The starting design is a nanobody set against ribosomal silencing factor RsfS from Fibrobacterota, with all three CDR loops touching the target.

Target sequence: MKNTAEKPLGGKELVDVVVKSAQEKLAEEIVVIDISELHGTADWFIICQGDNTVHNSAIAGGIVGSTKELGTRPWREEGSEEGRWVLIDYSDVVVHIMLPELRTYYDLEELWSKGKRTDIPGASS

Starting design: QLQLVESGGGLVQAGGSMRLSCAASRNIIHYIVGWHRQAPGKQRELVAKIWDVATLYADSVKGRFTISRDNTKNTVYLQMNSLKVEDTAVYYCAARTAGQNRQYWGQGTQVTVSS

Backbone model:
Amino acid sequence: MKNTAEKPLGGKELVDVVVKSAQEKLAEEIVVIDISELHGTADWFIICQGDNTVHNSAIAGGIVGSTKELGTRPWREEGSEEGRWVLIDYSDVVVHIMLPELRTYYDLEELWSKGKRTDIPGASS
Amino acid sequence: QLQLVESGGGLVQAGGSMRLSCAASRNIIHYIVGWHRQAPGKQRELVAKIWDVATLYADSVKGRFTISRDNTKNTVYLQMNSLKVEDTAVYYCAARTAGQNRQYWGQGTQVTVSS
């Protein structure tokens, strides 16, 4: 068990926890984009998708639950009730969980294509 | 409710410039804001969008149009340079935030480029 009493998570450590939690909830097409050099409001985007709205809500719950156990809570969460496009905002790390059709339509990966993209393998193997 | 009002359209000669404004009724810092256009007899198409520091342009306007935003004025701009007759259309501002299932639209502003 990690010691959550010492400090909240941030940066790459937080990214790693989010990715692991998303994988455990069977999120698909997980992409991490390092946008820190673009000097916007966040340093990291994590984009993934579930099969349907219920699955997206479960992914969100898994992520928030895991980071909470480690002493870190998002300062803003949007869309988790509907599950079509869930935003979890940890300030320097922002998580997007989207239905596939919304992900394609809004094309966040193209919008932030100047960032450093890493595609995360699924929970197979 | 978010209300969007476009302004700045009008008649301009080919090769000219024009700046469109989209004024929002409240803070839009967390919104994805886009400019779309619709020429007579054609489908509405995306022209440009902006979210935070990221921008994206349709191929037909790259290098000629610039989208920008002033969050202190709740306003998004579309600077249009080197205008062509083909840019003639009604231009619409659209906005939404992540996590919502609704996109807000302005009423549109006419841009007419004459040769």

Residues are numbered sequentially along each chain, not by an antibody scheme. CDR1 reaches target Arg76 and Trp85. CDR2 lies against the target loop around Thr41 and the helix carrying Leu111 and Trp112, while CDR3 meets Tyr106 and the strand bearing Trp85 and Leu87. All structures and outcomes here are computed, and none has been checked by experiment.

## Mutant 1: Lys49→Ala

Binder Lys49, in CDR2, hydrogen-bonds to the backbone of target Tyr106 and rests against Leu111. What happens when it becomes alanine?

Prediction: The mutant is less likely to bind, by the model, and has no reliable pose. Alanine probably lacks both the reach and the hydrogen-bond donor this site uses. The start remains the working design.

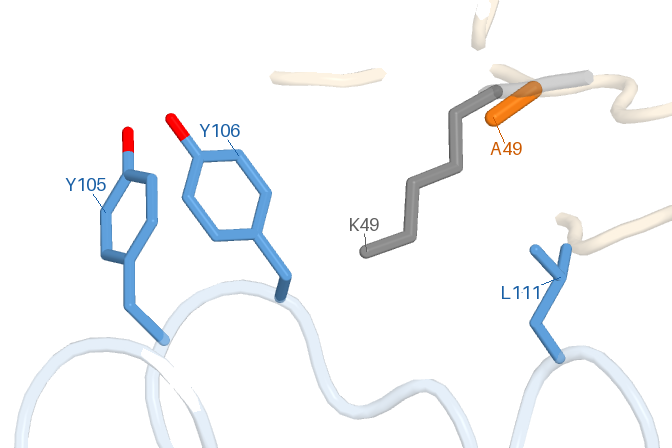
Lys49→Ala, with the old side chain in gray, the new one in orange, and target Tyr105, Tyr106 and Leu111 in blue. Throughout, dashed lines are the polar contacts of just the one model drawn; the description keeps to bonds found in a majority of the models.

## Mutant 2: Gly99→Gln

In CDR3, Gly99 forms a backbone-to-backbone hydrogen bond with target Trp85. How does glutamine fare here?

Prediction: Computed affinity decreases, and the binder cannot be placed with confidence. A side chain may crowd the target strand or disfavor a backbone shape that glycine allows.

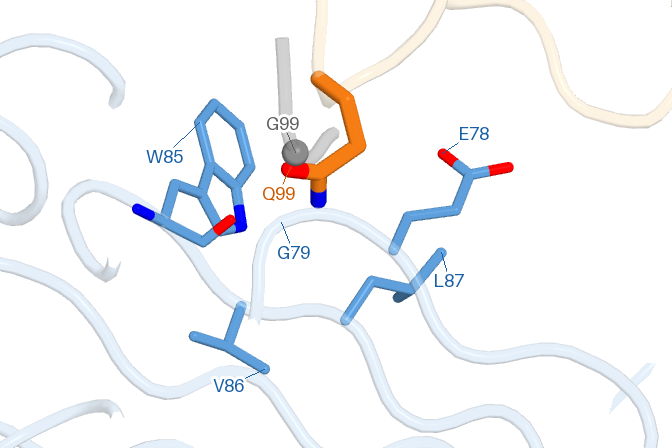
Gly99→Gln beside target Glu78, Trp85 and Leu87.

## Mutant 3: Arg96→Lys + Asn101→Pro + Gln103→Glu

Binder Arg96 lies against target Trp85 and Tyr106, and both it and Gln103 hydrogen-bond to that tyrosine. Binder Asn101 touches and hydrogen-bonds to target Arg84. What follows from changing all three CDR3 residues?

Prediction: Modelled affinity increases, and this becomes the working design. Lys96 touches only target Tyr106, Pro101 meets Trp85 and Tyr106, and Glu103 hydrogen-bonds to Tyr105. Target Trp85 loses its contact with binder Trp51 and its bond to Gly99. Proline's ring may suit the aromatic surface, but no single substitution can be credited.

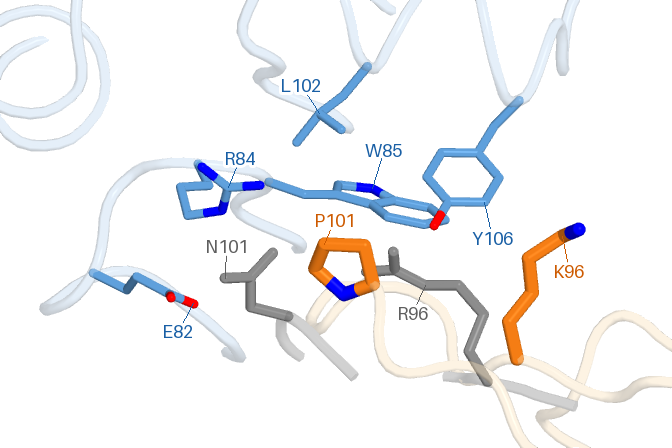
Asn101→Pro and Arg96→Lys near target Arg84, Trp85 and Tyr106.

## Mutant 4: Gly99→Lys

Binder Gly99 now only grazes target Glu78, Gly79, Trp85 and Leu87. What does lysine do in its place?

Prediction: Binding is less likely, by the model, and no dependable pose emerges. Despite the nearby glutamate, lysine fares as glutamine does, suggesting a need for glycine's small size or flexibility.

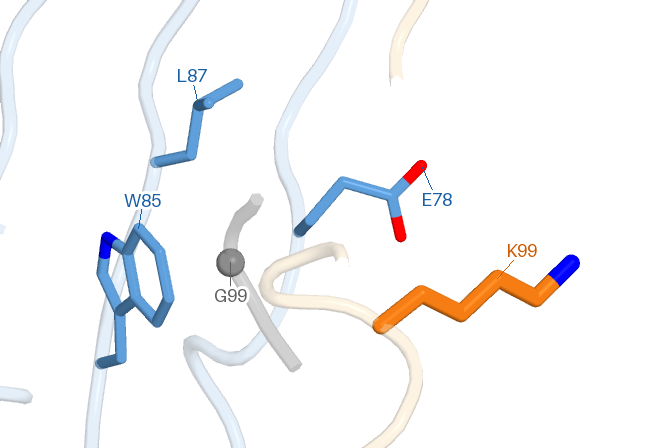
Gly99→Lys laid onto the earlier design's pose, with target Glu78, Trp85 and Leu87.

## Mutant 5: Lys96→Ala

Binder Lys96 leans on target Tyr106. What is the effect of trimming it to a methyl group?

Prediction: A large increase in computed affinity makes this the working design. Ala96 still touches the tyrosine, which binder Ile32 now reaches too. Binder Trp51 and Gly99 regain their contact and backbone bond with target Trp85. Removing a long, charged chain probably lets its neighbors settle onto the aromatic patch.

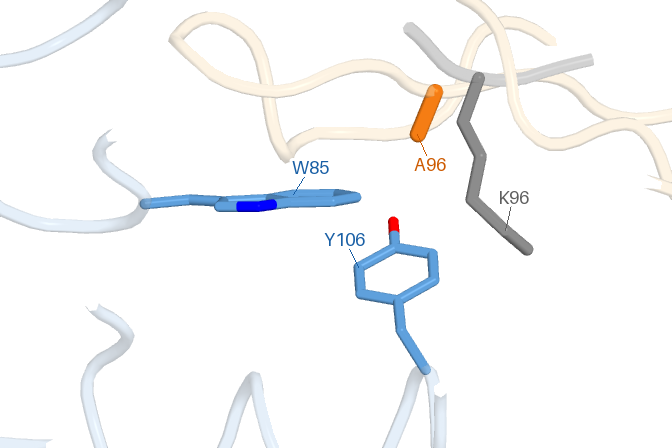
Lys96→Ala next to target Trp85 and Tyr106.

## Mutant 6: Asp52→Val + Thr97→Tyr

Asp52 in CDR2 touches target Gly40, Thr41 and Trp112, hydrogen-bonding to the threonine's backbone and side chain. Thr97 in CDR3 just brushes target Trp85. How do valine and tyrosine compare?

Prediction: Modelled affinity decreases sharply. Val52 keeps only the target Trp112 contact, while Tyr97 bonds to target Arg76 and touches Glu78. Binder His30 loses its hold on Arg76. The missing Thr41 bonds are a plausible cost, though either substitution could contribute.

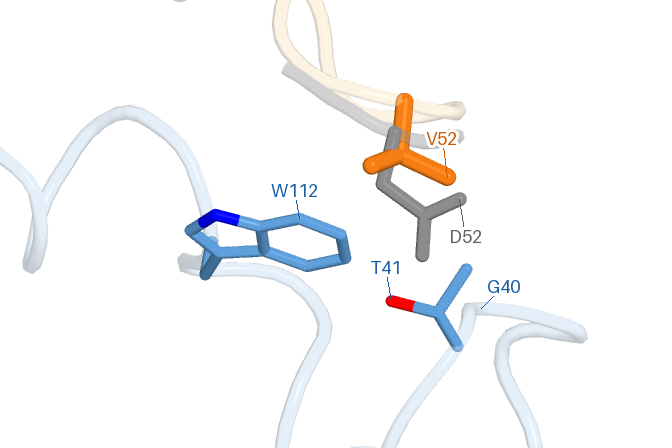
Asp52→Val with target Gly40, Thr41 and Trp112.

## Mutant 7: Ala98→Leu

Ala98 in CDR3 sits against target Trp85 and Leu87. How does this nonpolar site respond to leucine?

Prediction: The model finds binding far less likely. Leu98 keeps target Trp85 but loses Leu87. Binder Trp51 gains contacts, but His30 and Ile32 part from target Arg76 and Tyr106, respectively. In this design, the added bulk seems to displace CDR1.

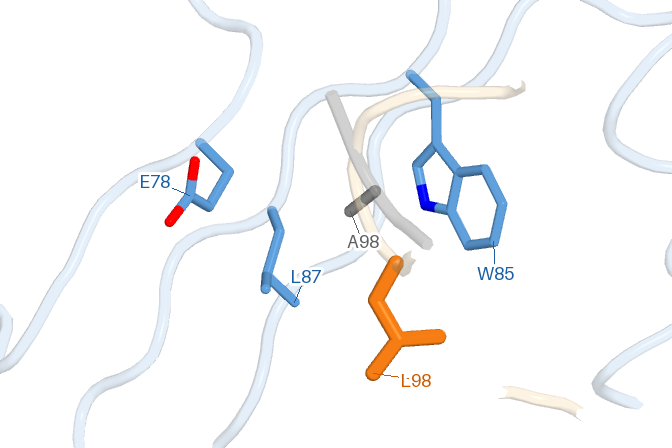
Ala98→Leu among target Glu78, Trp85 and Leu87.

## Mutant 8: Thr97→Arg + Ala98→Leu

Binder Thr97 hardly reaches target Trp85, while Ala98 contacts both it and Leu87. What if arginine accompanies the leucine?

Prediction: Expected affinity decreases relative to the working design. Arg97 forms a salt bridge with target Glu78 but approaches the like-charged Arg76. Leu98 again loses target Leu87, and binder Gly99 loses its backbone bond. Repulsion and a shifted loop may outweigh the new bridge.

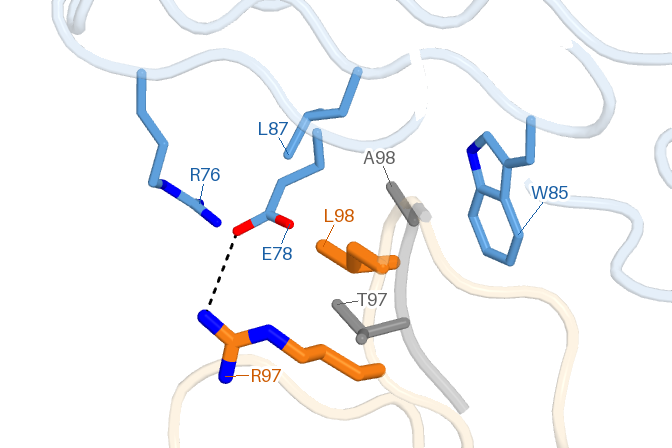
Thr97→Arg and Ala98→Leu with target Arg76, Glu78, Trp85 and Leu87.

## Mutant 9: Ile32→Ala + Asp52→Arg

Ile32 in CDR1 touches target Tyr106, and binder Asp52 bonds to target Thr41. What comes of shortening one and reversing the other's charge?

Prediction: There is a steep decrease in modelled affinity. Ala32 has no lasting contact. Arg52 bonds to target Thr41 and forms a salt bridge with Asp89, but loses the backbone bond and sits near target Arg76. Lost packing and charge repulsion could both matter.

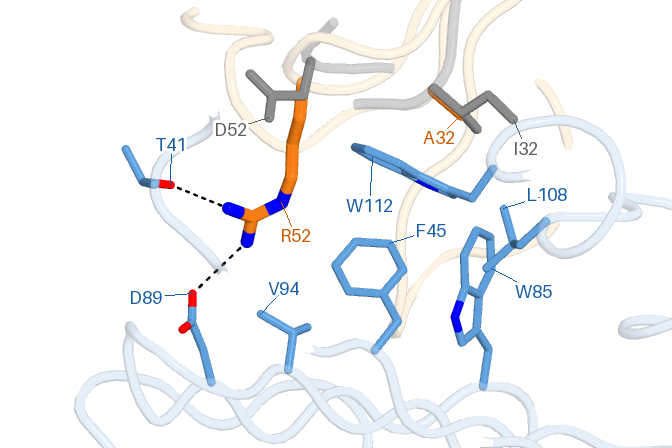
Asp52→Arg and Ile32→Ala near target Thr41, Trp85, Asp89 and Trp112.

## Mutant 10: Leu56→Ala + Thr97→Arg + Ala98→Leu

Leu56 in CDR2 rests on target Glu110 and Leu111. Binder Thr97 skims target Trp85, and Ala98 meets Trp85 and Leu87. How does this combination fare?

Prediction: By the model, it is less likely to bind. Ala56 keeps both partners, but Arg97 again lies near target Arg76 and Glu78, and the Leu87 contact and binder Gly99's bond disappear. The resemblance to mutant 8 suggests that the CDR3 pair is responsible.

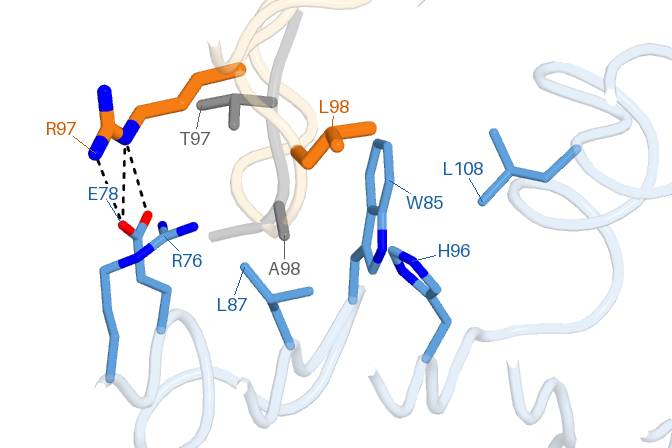
Thr97→Arg and Ala98→Leu beside target Arg76, Glu78, Trp85 and Leu87.

## Mutant 11: Ala54→Val + Ala98→Ile

Ala54 in CDR2 nestles against target Leu111 and Trp112, as binder Ala98 does against Trp85 and Leu87. What do branched side chains change?

Prediction: Computed affinity decreases greatly, leaving no trustworthy pose. Branching next to the backbone may crowd either site, but there are no contacts to confirm it.

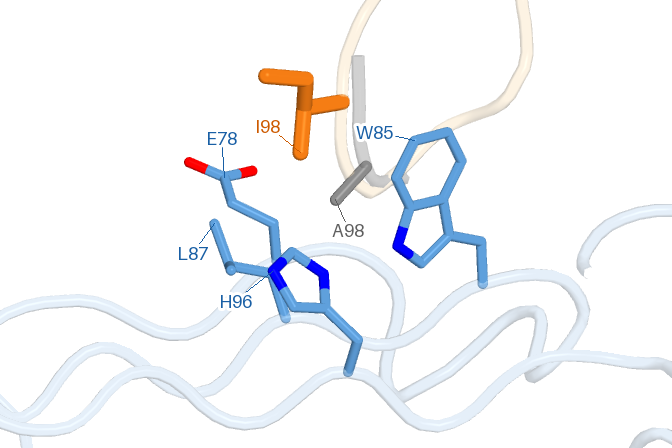
Ala98→Ile with target Glu78, Trp85, Leu87 and His96.

## Mutant 12: Trp51→Leu + Leu56→Ala

Trp51 in CDR2 spans target Trp85, His96, Leu108 and Leu111, while binder Leu56 touches Glu110 and Leu111. What happens when both shrink?

Prediction: The mutant is more likely to bind, by the model, and becomes the working design. Leu51 meets target Leu111 and Trp112, and Ala56 keeps Glu110. Binder Lys49 gains a salt bridge to Glu110 and contact with Leu111. The smaller pair may seat CDR2 better on the helix, though their separate shares are unknown.

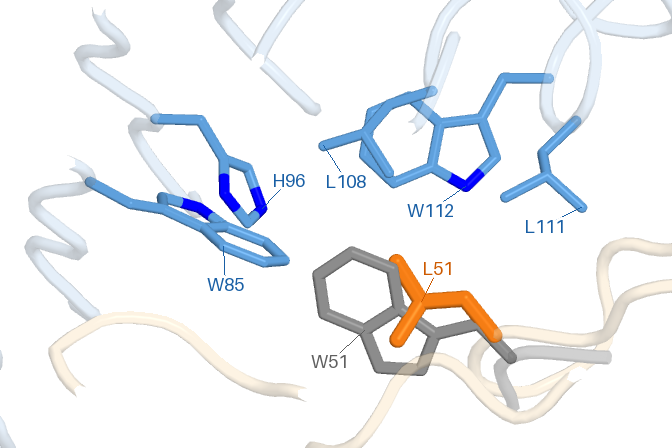
Trp51→Leu among target Trp85, His96, Leu108, Leu111 and Trp112.

## Mutant 13: His30→Gln + Thr55→Leu + Ala96→Val

His30 in CDR1 lies against target Arg76 and hydrogen-bonds to it. Thr55 in CDR2 grazes target Leu111, and binder Ala96 touches Tyr106. How does replacing them turn out?

Prediction: Modelled affinity decreases. Gln30 keeps the bond without the packing, and Leu55 remains peripheral. Val96 adds target Trp85, but binder Pro101 loses contacts with target Arg84 and Leu102 and a backbone hydrogen bond to Tyr106. The cost may lie in losing histidine's ring or nudging CDR3.

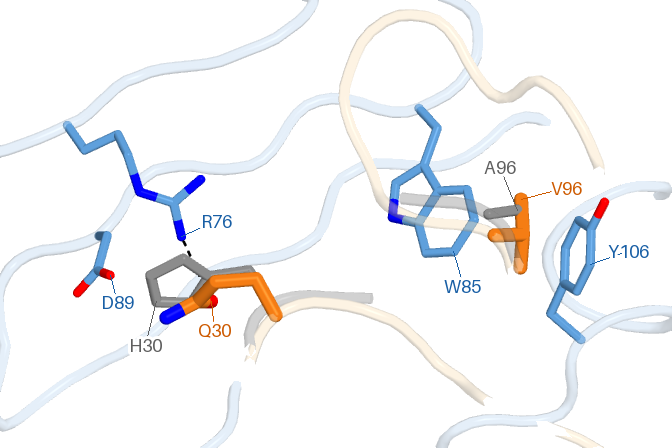
Ala96→Val and His30→Gln near target Arg76, Trp85 and Tyr106.

## Mutant 14: Thr97→Asp

Binder Thr97 makes only glancing contact with target Trp85. What does a negative charge do here?

Prediction: Binding becomes less likely, by the model. Asp97 forms a salt bridge with target Arg76, while binder Pro101 loses its bond to target Tyr106. The contacts do not fully explain the result, but stripping water from the charge may cost more than the bridge returns.

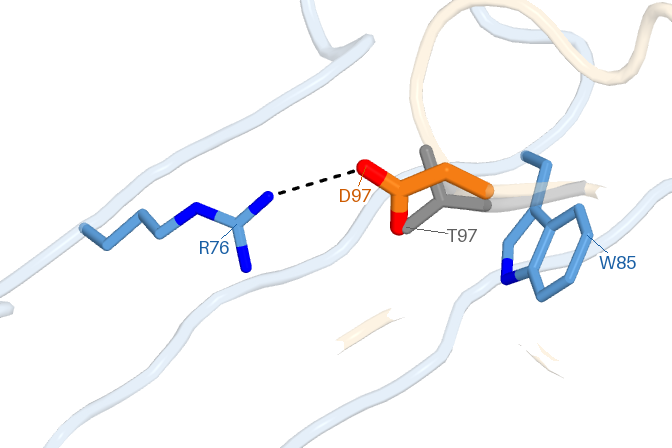
Thr97→Asp beside target Arg76 and Trp85.

## Mutant 15: Ala98→Leu + Arg102→Glu

Binder Ala98 touches target Trp85 and Leu87, whereas Arg102 in CDR3 has no regular partner. What results from changing both?

Prediction: Computed affinity is about unchanged, and the working design stays. Leu98 keeps both partners and adds target His96, but binder His30 and Gly99 lose their hydrogen bonds, perhaps cancelling the gain. Either Glu102 or the remodelled CDR2 could explain why leucine is tolerated here.

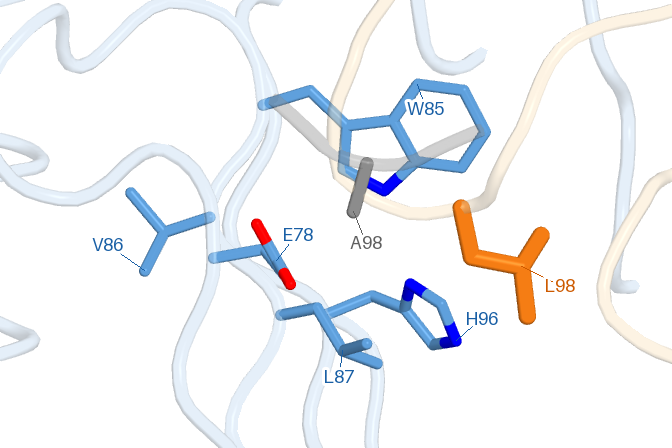
Ala98→Leu with target Trp85, Leu87 and His96.

## Mutant 16: Ala98→Phe + Glu103→Ile

Binder Ala98 contacts target Trp85 and Leu87. Binder Glu103 lies along target Tyr105 and Tyr106, hydrogen-bonding to the former. How do more hydrophobic residues perform?

Prediction: Expected affinity decreases markedly. Phe98 adds contact with target Glu78, but Ile103 merely touches Tyr105, and binder Pro101 loses its Trp85 contact and Tyr106 bond. Extra bulk and lost hydrogen bonding may together unsettle CDR3.

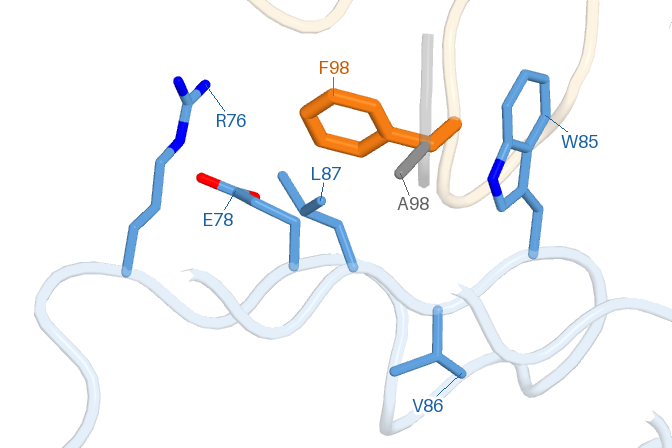
Ala98→Phe near target Glu78, Trp85 and Leu87.

## Mutant 17: Ile32→Ser + Arg102→Ala

Binder Ile32 now touches target Trp85, Tyr106 and Leu111, while binder Arg102 has no persistent contact. What do serine and alanine bring?

Prediction: This mutant is much less likely to bind, by the model, and its placement is uncertain. Loss of isoleucine's nonpolar packing is the likelier cause, in keeping with mutant 9, although neither mutant isolates it.

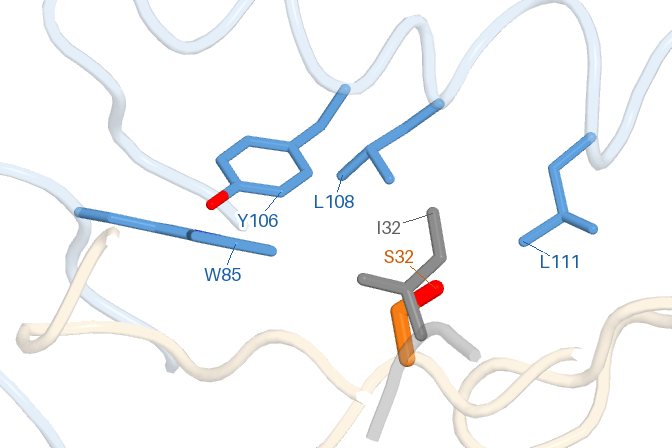
Ile32→Ser among target Trp85, Tyr106, Leu108 and Leu111.

## Mutant 18: Leu51→Arg + Asp52→Glu

Binder Leu51 rests on target Leu111 and Trp112, and Asp52 touches target Gly40 and bonds to Thr41. What happens with longer, charged side chains at both?

Prediction: Modelled affinity decreases steeply, with no convincing pose. Arginine may bury a charge against nonpolar residues, and glutamate may overshoot the threonine.

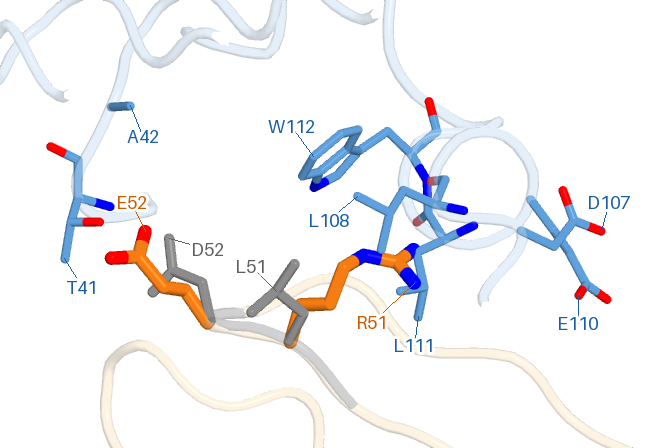
Leu51→Arg and Asp52→Glu laid onto the earlier design's pose, with target Thr41, Leu111 and Trp112.

## What the target favors

The best design overall is mutant 12, with predicted affinity far above the start and a confidently modelled interface. It carries Trp51→Leu + Leu56→Ala + Arg96→Ala + Asn101→Pro + Gln103→Glu.

Final design: QLQLVESGGGLVQAGGSMRLSCAASRNIIHYIVGWHRQAPGKQRELVAKILDVATAYADSVKGRFTISRDNTKNTVYLQMNSLKVEDTAVYYCAAATAGQPREYWGQGTQVTVSS

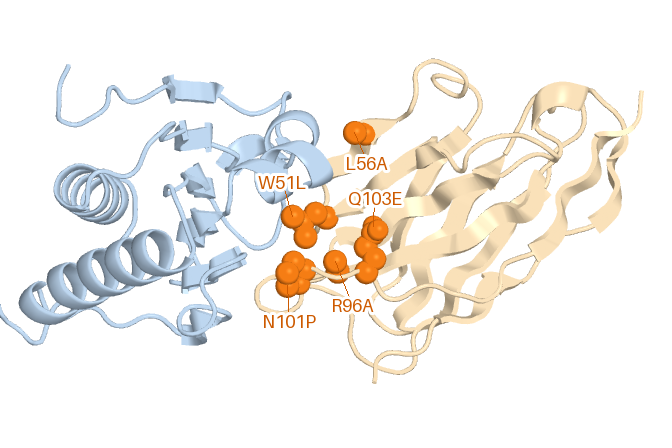
The whole final complex, with the target in pale blue, the binder in pale orange, and side chains that differ from the start as orange spheres.

The predictions favor compact nonpolar side chains on the target's hydrophobic surface. Binder Ile32, Ala96, Ala98 and Pro101 cover the patch around target Trp85, Leu87 and Tyr106, while binder Leu51, Ala54 and Ala56 fit the helix from Glu110 to Trp112. Alanine at 96 gives the clearest individual gain, and glycine is preferred at 99, where the binder backbone pairs with target Trp85.

Around this core, they favor well-placed polar groups: binder Lys49 for target Glu110 and the backbone of Tyr106 and Asp107, binder Asp52 for Thr41, binder His30 for Arg76, and binder Glu103 for Tyr105. Of these, only Lys49 is tested alone.

The predictions argue against long side chains at binder positions 96 and 99, charge at 97, and bulk at 98, which at best breaks even. Combined substitutions also caution against shrinking Ile32, enlarging Ala54, putting a charge at 51 or replacing Asp52. On this target, a new salt bridge or extra contact is not expected to help if it disturbs the packing and hydrogen bonds around it.